Interviewer: The target is a tail assembly chaperone from Caudoviricetes: MLDLAKIAVDPKLSQEGVWAEFWGGRFLLARRGPAYQARLGELYLEKKDLIKSDTKEGTEALMEIYQRSFADTVLLNWEGVSDEGVEIEFSPEAAFKVLSDPRLAELTTFLEQFSLNHSNYREAAEAEVADNVKSTAVS

The starting nanobody is: QVQLQESGGGLVQAGGSLRLSCAASGSTLGIGLMGWYRQAPGKQRELVAVIIGGFIFYADSVKGRFTISRDNAKNTVYLQMDSLRPEDTAVYYCNAFDPVGGGTLYWGQGTQVTVSS

Structure prediction before any mutation:
């Protein structure tokens, strides 16, 4: 029997975010939703003439507005992030630099896929994440 | 990988209508932008219509005559083209952007639309 409460996303987790771990760094990720979509529309309007051109610069601008929308609305915070041993404080600009670095595609893919997976934003998912944090010695 | 397949092109007389379809298949989760471009012989490919972030944008040359729509369940975008003119003659390309992994822009192979007077 389908219990709708078990498959429903939690609006509070969706907006306030869920902590995800990647290689010892922690990333606070909202669920990709209305804010991300609205920001994309704003950024598209700003760049539409460039994006509509069939050029490398137009394609790069399209990639940028997605990266910026994600940095502005989905990646809300991080902890334990450094570059060559120097800790990086979270900011939307720091987030954009990380998200737009092609050398970091494995991280970017993880963050994007996490934010799209509804199972990460259910009430039970919050409990599972907390259990995993308590048993850090496992993995 | 995402594959895009256009269909619905053909020969039509001026004033007529056509409906283009573009079906996305493969790893389609997370696809955001979908749109239509066209390229006439000797010209640069130009935007016709796009759906991004729940918003729809049209080129001025087609506004009021063309309608883009998207069926998210089928990952299919449509272009309804009414009141066609000879200057609408072009190869019409569908595209889709997948932001996962830093972003990939996919293009279809194109479908020919020819509008005769």
């Amino acid at each position: 029997m389908l219990d709708l409460a078990k498959i429903a996303v939690d609006p509070k987790l969706s907006q306030e975010g869920v902590w995800a771990e990647f290689w010892g760094g922690r990333f606070l990720l909202a669920r990709r939703g209305p804010a991300y979509q609205a920001r994309l529309g704003e950024l598209y309007l700003e760049k539409k003439d460039l994006i509509k051109s069939d050029t490398k610069e137009g394609t790069e601008a399209l990639m940028e507005i997605y990266q910026r929308s994600f940095a502005d609305t989905v990646l809300l915070n991080w902890e334990g992030v450094s570059d060559e041993g120097v800790e990086i404080e979270f900011s939307p600009e720091a987030a954009f630099k990380v998200l737009s670095d092609p050398r970091l595609a494995e991280l970017t893919t993880f963050l994007e896929q996490f934010s799209l997976n509804h199972s990460n934003y259910r009430e039970a998912a919050e409990a599972e994440v907390a259990d995993n944090v308590k048993s850090t010695a496992v993995s | 990988q995402v594959q895009l397949q256009e269909s619905g092109g053909g020969l039509v007389q001026a004033g007529g209508s056509l409906r283009l379809s573009c079906a996305a298949s493969g790893s389609t989760l997370g696809i955001g932008l979908m749109g239509w471009y066209r390229q006439a012989p000797g010209k640069q490919r130009e935007l016709v219509a796009v759906i991004i972030g729940g918003f729809i944008f049209y080129a001025d040359s087609v506004k009021g005559r063309f309608t883009i729509s998207r069926d998210n369940a089928k990952n299919t975008v449509y272009l309804q083209m009414d009141s066609l003119r000879p200057e609408d003659t072009a190869v019409y390309y569908c595209n889709a952007f997948d932001p996962v992994g830093g972003g990939t822009l996919y293009w279809g192979q194109g479908t020919q639309v020819t509008v005769s007077s």

Designer: Every structure and binding outcome we discuss is a computed prediction, not a measurement.

Interviewer: The first round is I52T, in CDR2, where isoleucine rests against the target's Tyr44 and Tyr66. What outcome would you anticipate?

Designer: A large decline in predicted binding, with no reliable pose. Threonine is smaller and more polar, so it probably covers those aromatic rings poorly.

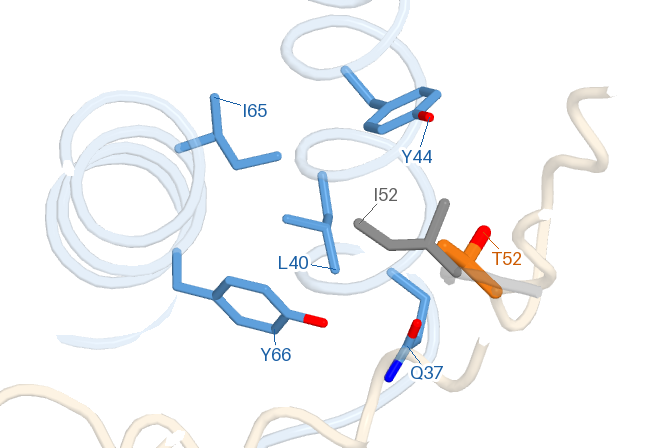
I52T beside target Tyr44 and Tyr66, with the old side chain gray, the new one orange and target residues blue. Here and below, any dashes link polar atoms that lie close in one sampled model; only those that persist from model to model count as bonds in the text.

Interviewer: In CDR3, Leu105 only grazes the target's Thr59 and Leu62. Tell me plainly, does L105N help or harm?

Designer: Neither, by the prediction, so leucine stays. Asparagine forms a hydrogen bond to target Thr59, which may merely replace bonds to water.

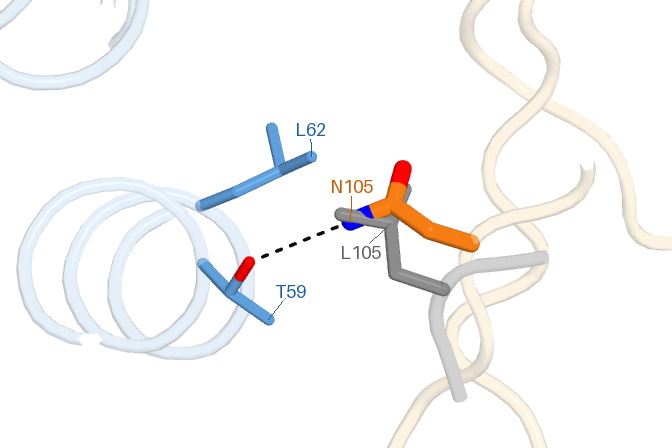
L105N with target Thr59 and Leu62.

Interviewer: Phe57, in CDR2, lies against target Tyr44 and Leu45. Would ordering F57R give me a better binder?

Designer: No, a worse one is predicted. Arginine contacts the target's Tyr44 and Lys48 and forms a salt bridge with Asp49, but sits near the positive Lys52. Repulsion and the missing aromatic ring probably outweigh the bridge.

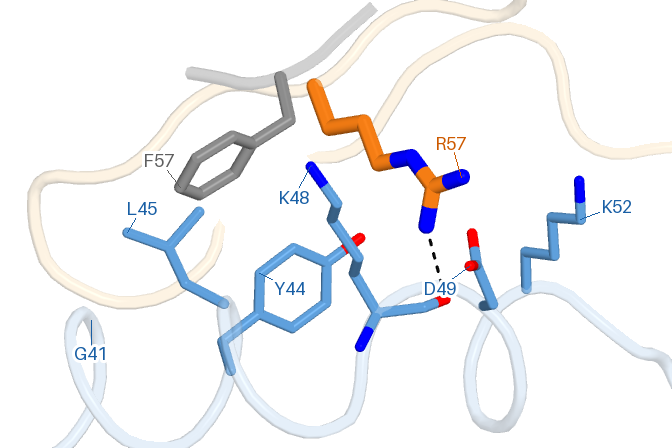
F57R among target Tyr44, Leu45, Lys48, Asp49 and Lys52.

Interviewer: Leu33, in CDR1, touches target Leu62 and Tyr66, with a backbone hydrogen bond to the tyrosine. What would you expect from L33R?

Designer: A predicted decline. The binder can't be placed reliably, but I suspect a long, charged side chain fits this hydrophobic patch badly.

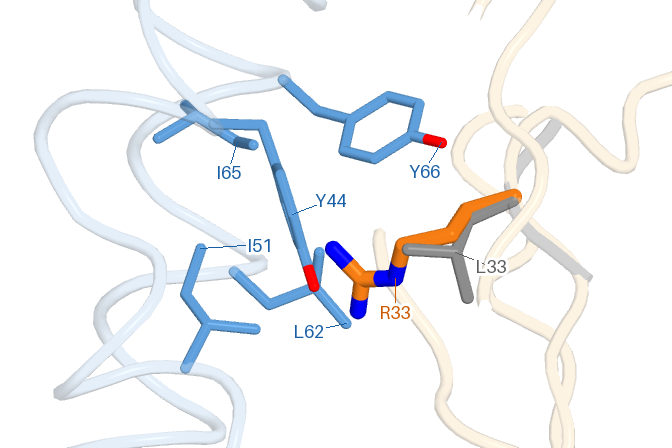
The L33R variant laid onto the earlier design's pose, near target Leu62 and Tyr66.

Interviewer: Now I52T comes with G101T. Binder Ile52 contacts target Tyr44 and Tyr66, while the backbone of CDR3's Gly101 hydrogen-bonds to target Thr109 and Glu112. Does the pair help or harm?

Designer: It harms predicted binding greatly and leaves no trustworthy pose. I52T does that alone, so we can't judge G101T.

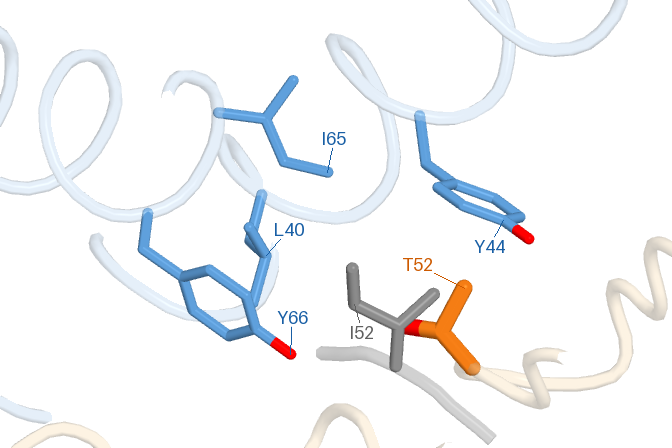
I52T, from the paired change, with target Leu40, Tyr44, Ile65 and Tyr66.

Interviewer: Gly32, in CDR1, just brushes target Tyr66. Would G32V make a better binder?

Designer: No, a far worse one is expected, and its placement is uncertain. Valine branches right beside the backbone, which may crowd the site or distort the loop.

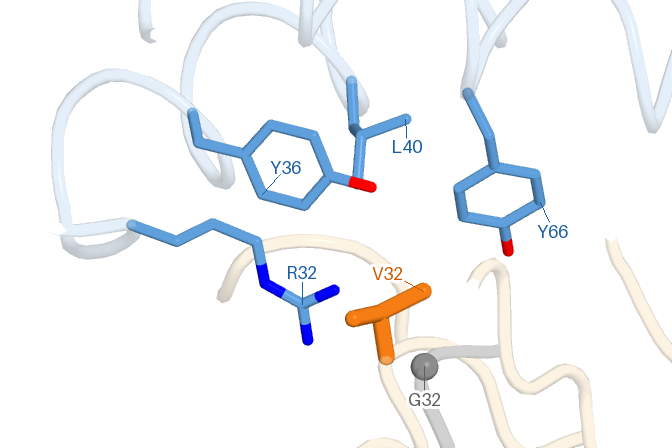
G32V near target Arg32, Tyr36, Leu40 and Tyr66.

Interviewer: Phe97, in CDR3, nestles against target Leu62, Met63 and Tyr66. What do you anticipate for F97R?

Designer: A steep computed decline, without a dependable pose. Putting a charge where the ring covers nonpolar side chains is probably costly. The starting design remains the current lead.

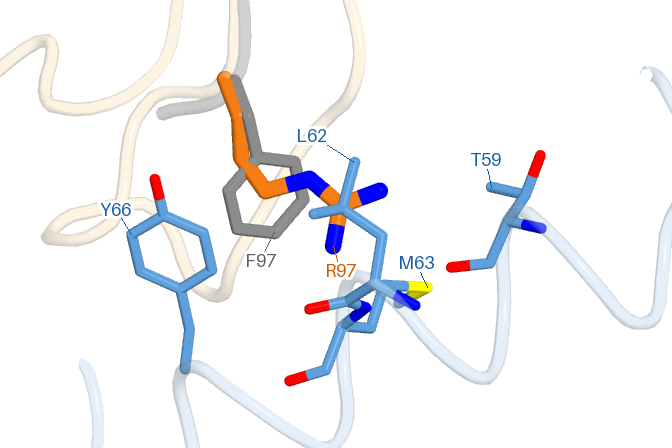
The F97R variant laid onto the earlier design's pose, beside target Leu62, Met63 and Tyr66.

Interviewer: Back at the binder's Gly32, with its faint contact to target Tyr66, does G32E help or harm?

Designer: It helps predicted binding, and this becomes the current lead. Glutamate forms a salt bridge with the target's Arg32, hydrogen-bonds to Gln37, and lies along Tyr36, Gln37, Leu40 and Tyr66. Unlike valine, it offers reach and a complementary charge. That apparently outweighs binder Ile52 losing target Tyr66 and binder Gly101 losing its bond to target Glu112.

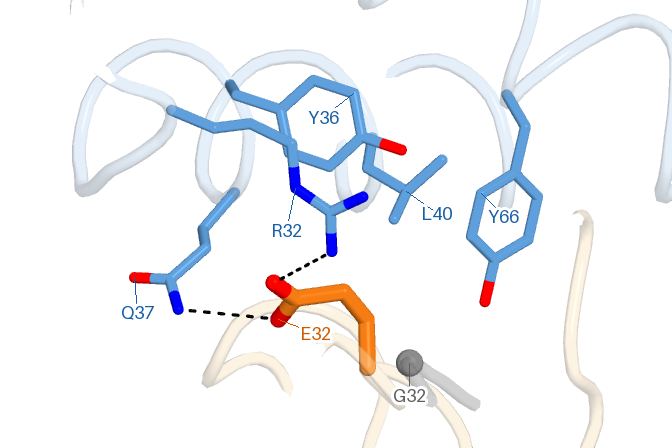
G32E with target Arg32, Tyr36, Gln37, Leu40 and Tyr66.

Interviewer: F57W enlarges the binder's ring on target Tyr44 and Leu45. Would that give me a better binder?

Designer: No, an equivalent one in the prediction, so phenylalanine stays. Tryptophan leans on target Lys48 instead, while contacts elsewhere come and go. Either aromatic side chain seems acceptable.

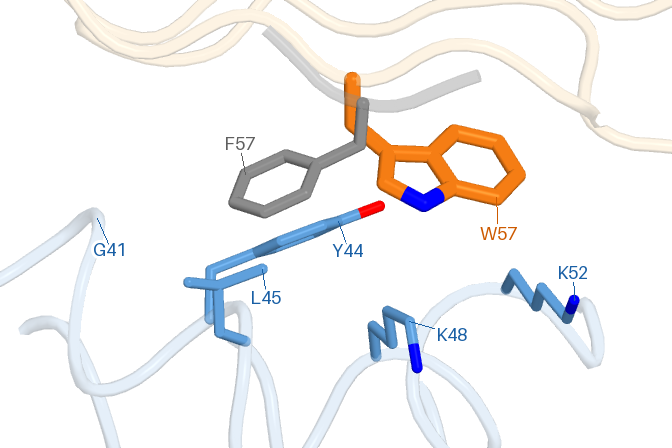
F57W beside target Tyr44, Leu45 and Lys48.

Interviewer: Gly53, in CDR2, scarcely meets target Gln37 and Ala38. What outcome would G53L bring?

Designer: A large predicted decline. Leucine contacts target Gln37, but binder Glu32 loses its hydrogen bond there and its contact with target Tyr36. Binder Gly30 also loses its bond to target Arg32. The bulk probably displaces CDR1.

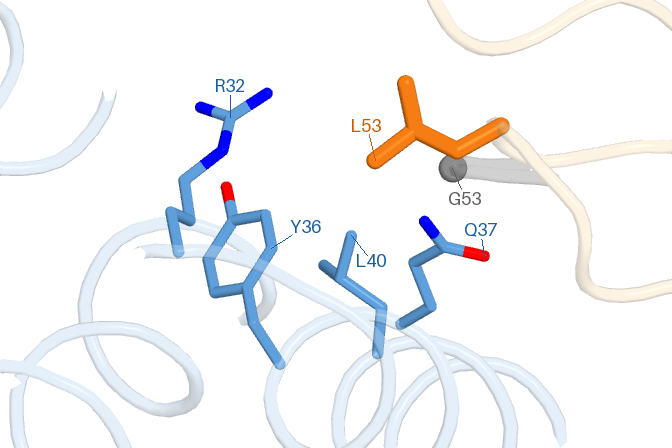
G53L near target Arg32, Tyr36 and Gln37, with the old binder laid onto the new pose.

Interviewer: Val100, in CDR3, now only skims target Glu112. Is V100T helpful or harmful?

Designer: Neither, really, as modelled, so valine remains. Threonine contacts that glutamate and makes a backbone hydrogen bond to it, perhaps only repaying the cost of displacing water.

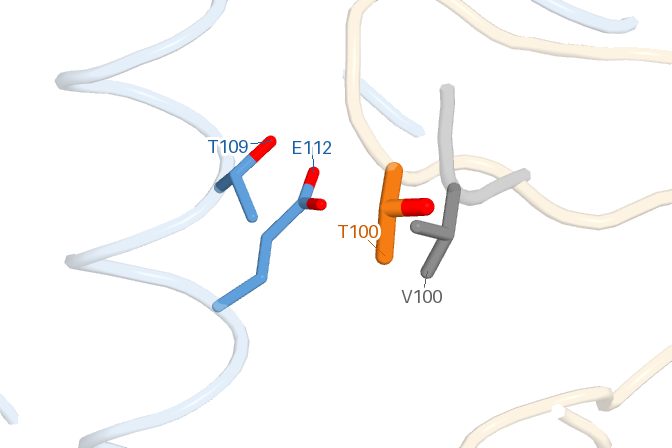
V100T with target Thr109 and Glu112.

Interviewer: Its CDR3 neighbour Pro99 rests on target Tyr66. Would ordering P99S get me something better?

Designer: No, predicted binding is equivalent, and the current lead stands. Serine keeps the tyrosine contact and hydrogen-bonds to target Arg32. A looser loop may offset that gain.

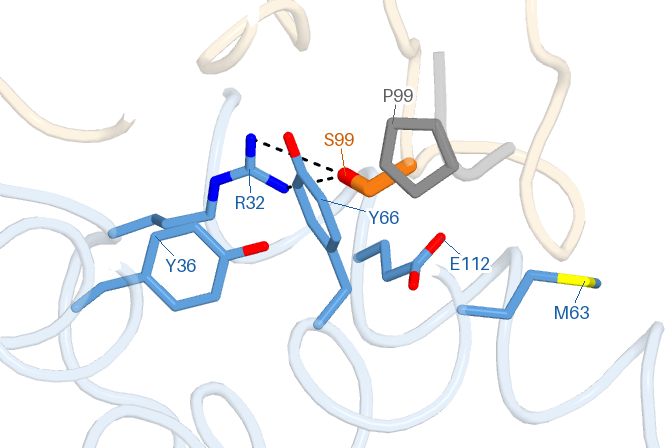
P99S with target Arg32 and Tyr66.

Interviewer: Binder Leu105 has just a glancing contact with target Thr59. What would you anticipate from L105R?

Designer: A predicted improvement, carried forward alongside G32E. Arginine hydrogen-bonds to the target's Thr59 and the backbone of Ile51 and Ser53. Asparagine also reaches Thr59 without benefit, so arginine's length or charge probably matters.

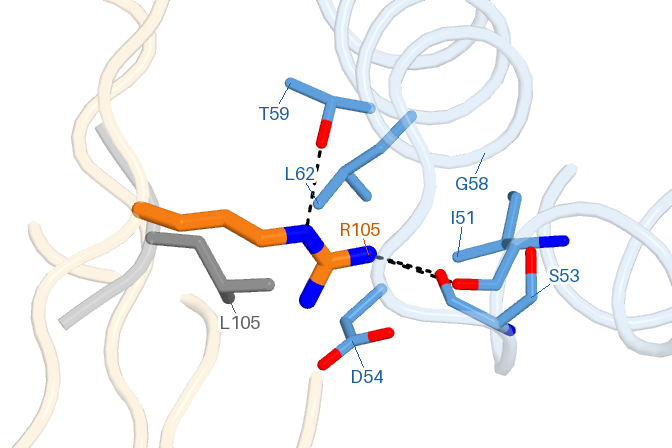
L105R with target Ile51, Ser53 and Thr59.

Interviewer: CDR2's Phe55 covers target Ala38 and Gly41, and binder Pro99 still meets target Tyr66. Do F55N and P99Q together help or harm?

Designer: They help in the prediction, and both join the current lead. Asparagine keeps the Gly41 contact and hydrogen-bonds to target Gln37's backbone. Glutamine stays against Tyr66, which binder Ile52 touches again. The added bond may contribute, but neither change can be credited alone.

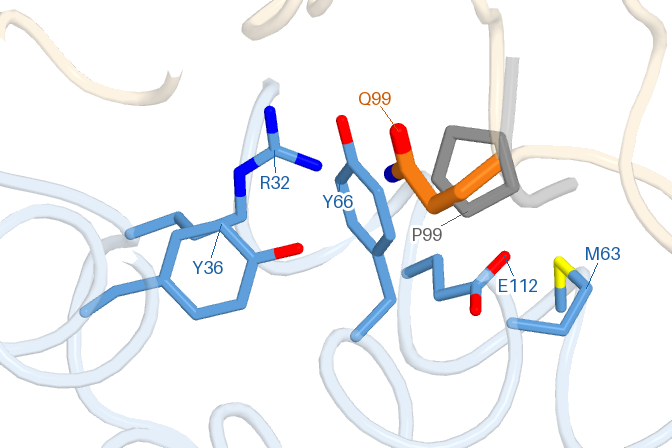
P99Q with target Arg32, Met63 and Tyr66.

Interviewer: Binder Leu33 now sits against target Leu62. Would L33I give me a better binder?

Designer: No, a far worse one is predicted. Isoleucine contacts the target's Leu40, Tyr44 and Tyr66 instead, with a backbone hydrogen bond to Tyr66, while binder Ile52 loses that tyrosine. Other contacts appear too, so they don't readily explain the drop. Leucine's particular shape may matter.

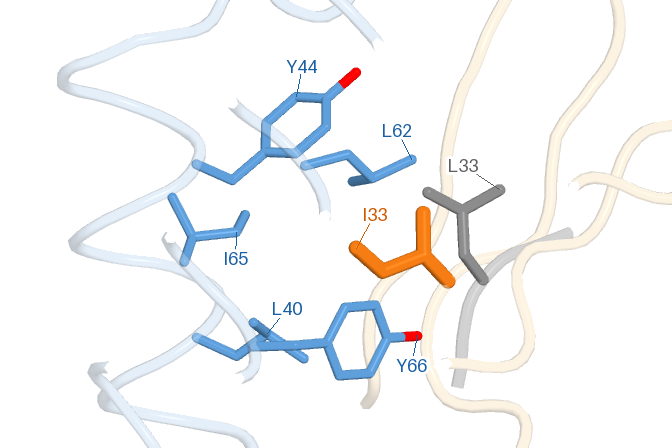
L33I among target Leu40, Tyr44, Leu62 and Tyr66.

Interviewer: Binder Phe57 currently spans target Gly41, Tyr44 and Leu45. What do you expect of F57M?

Designer: A large decline in modelled binding, with no convincing pose. Since tryptophan is tolerated and arginine isn't, this helix probably prefers a flat ring to a flexible chain.

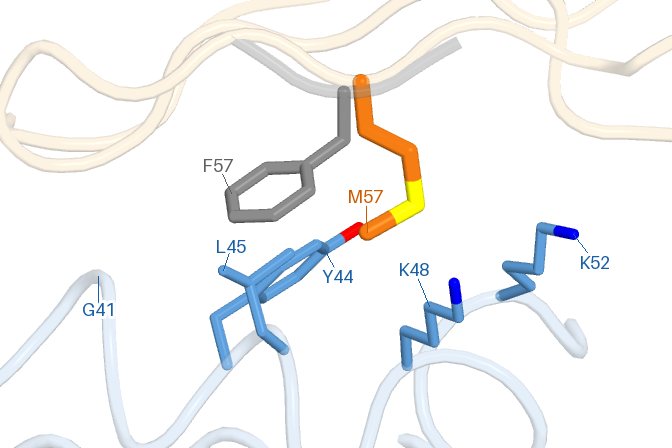
F57M beside target Gly41, Tyr44 and Leu45.

Interviewer: Gly102, in CDR3, hardly reaches target Met63. Plainly, does G102F help or harm?

Designer: Neither, as computed, so glycine stays. The ring reaches the target's Ser100, Asp101, Pro102 and Ala105, a partly polar patch that may offer it little reward.

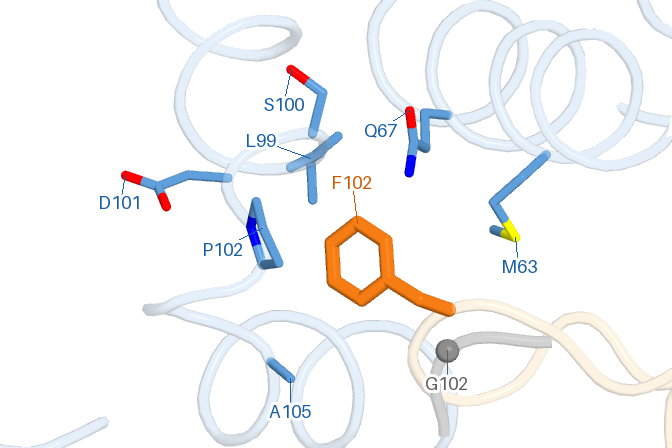
G102F with target Met63, Ser100, Asp101, Pro102 and Ala105.

Interviewer: Binder Glu32 bonds with the target's Arg32 and Gln37 and touches Tyr36, Leu40 and Tyr66. CDR2's Val50 contacts target Tyr44. Would E32P with V50I be a better binder?

Designer: No, a worse one is predicted. Isoleucine keeps the Tyr44 contact, but proline only grazes Tyr66, and binder Gly30 loses its bond to target Arg32. Losing glutamate's network is the likely cause, though neither change is isolated.

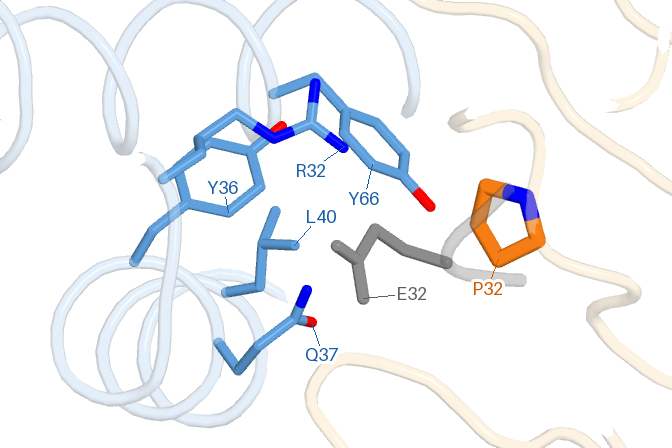
E32P with target Arg32, Tyr36, Gln37, Leu40 and Tyr66.

Interviewer: Which design comes out best overall?

Designer: The one carrying G32E, F55N, P99Q and L105R. It has a confidently modelled interface and is predicted to bind far better than the start: QVQLQESGGGLVQAGGSLRLSCAASGSTLGIELMGWYRQAPGKQRELVAVIIGGNIFYADSVKGRFTISRDNAKNTVYLQMDSLRPEDTAVYYCNAFDQVGGGTRYWGQGTQVTVSS

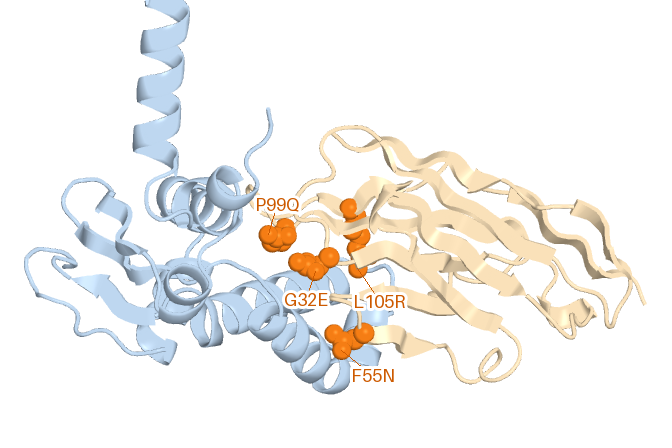
The final complex, with the target pale blue, the binder pale orange and side chains that differ from the start as orange spheres.

Interviewer: So what does this target want from a binder?

Designer: The predictions favor a closely fitted hydrophobic core on its helices. That means leucine at binder position 33 against target Leu62, isoleucine at 52 against target Tyr44 and Tyr66, an aromatic ring at 57 near target Tyr44 and Leu45, and phenylalanine at 97 over target Leu62, Met63 and Tyr66.

Around that core, they favor long polar side chains: glutamate at binder position 32 for target Arg32 and Gln37, and arginine at 105 near target Thr59, although its bonds to the target's backbone don't persist in the final model. Binder Asn55 and Gln99 are supported only as a pair.

They disfavor arginine in the core, threonine at 52, methionine at 57, bulk at Gly53, and branching beside the backbone at 32 or 33. Extra contacts at binder positions 100 and 102 bring no predicted gain.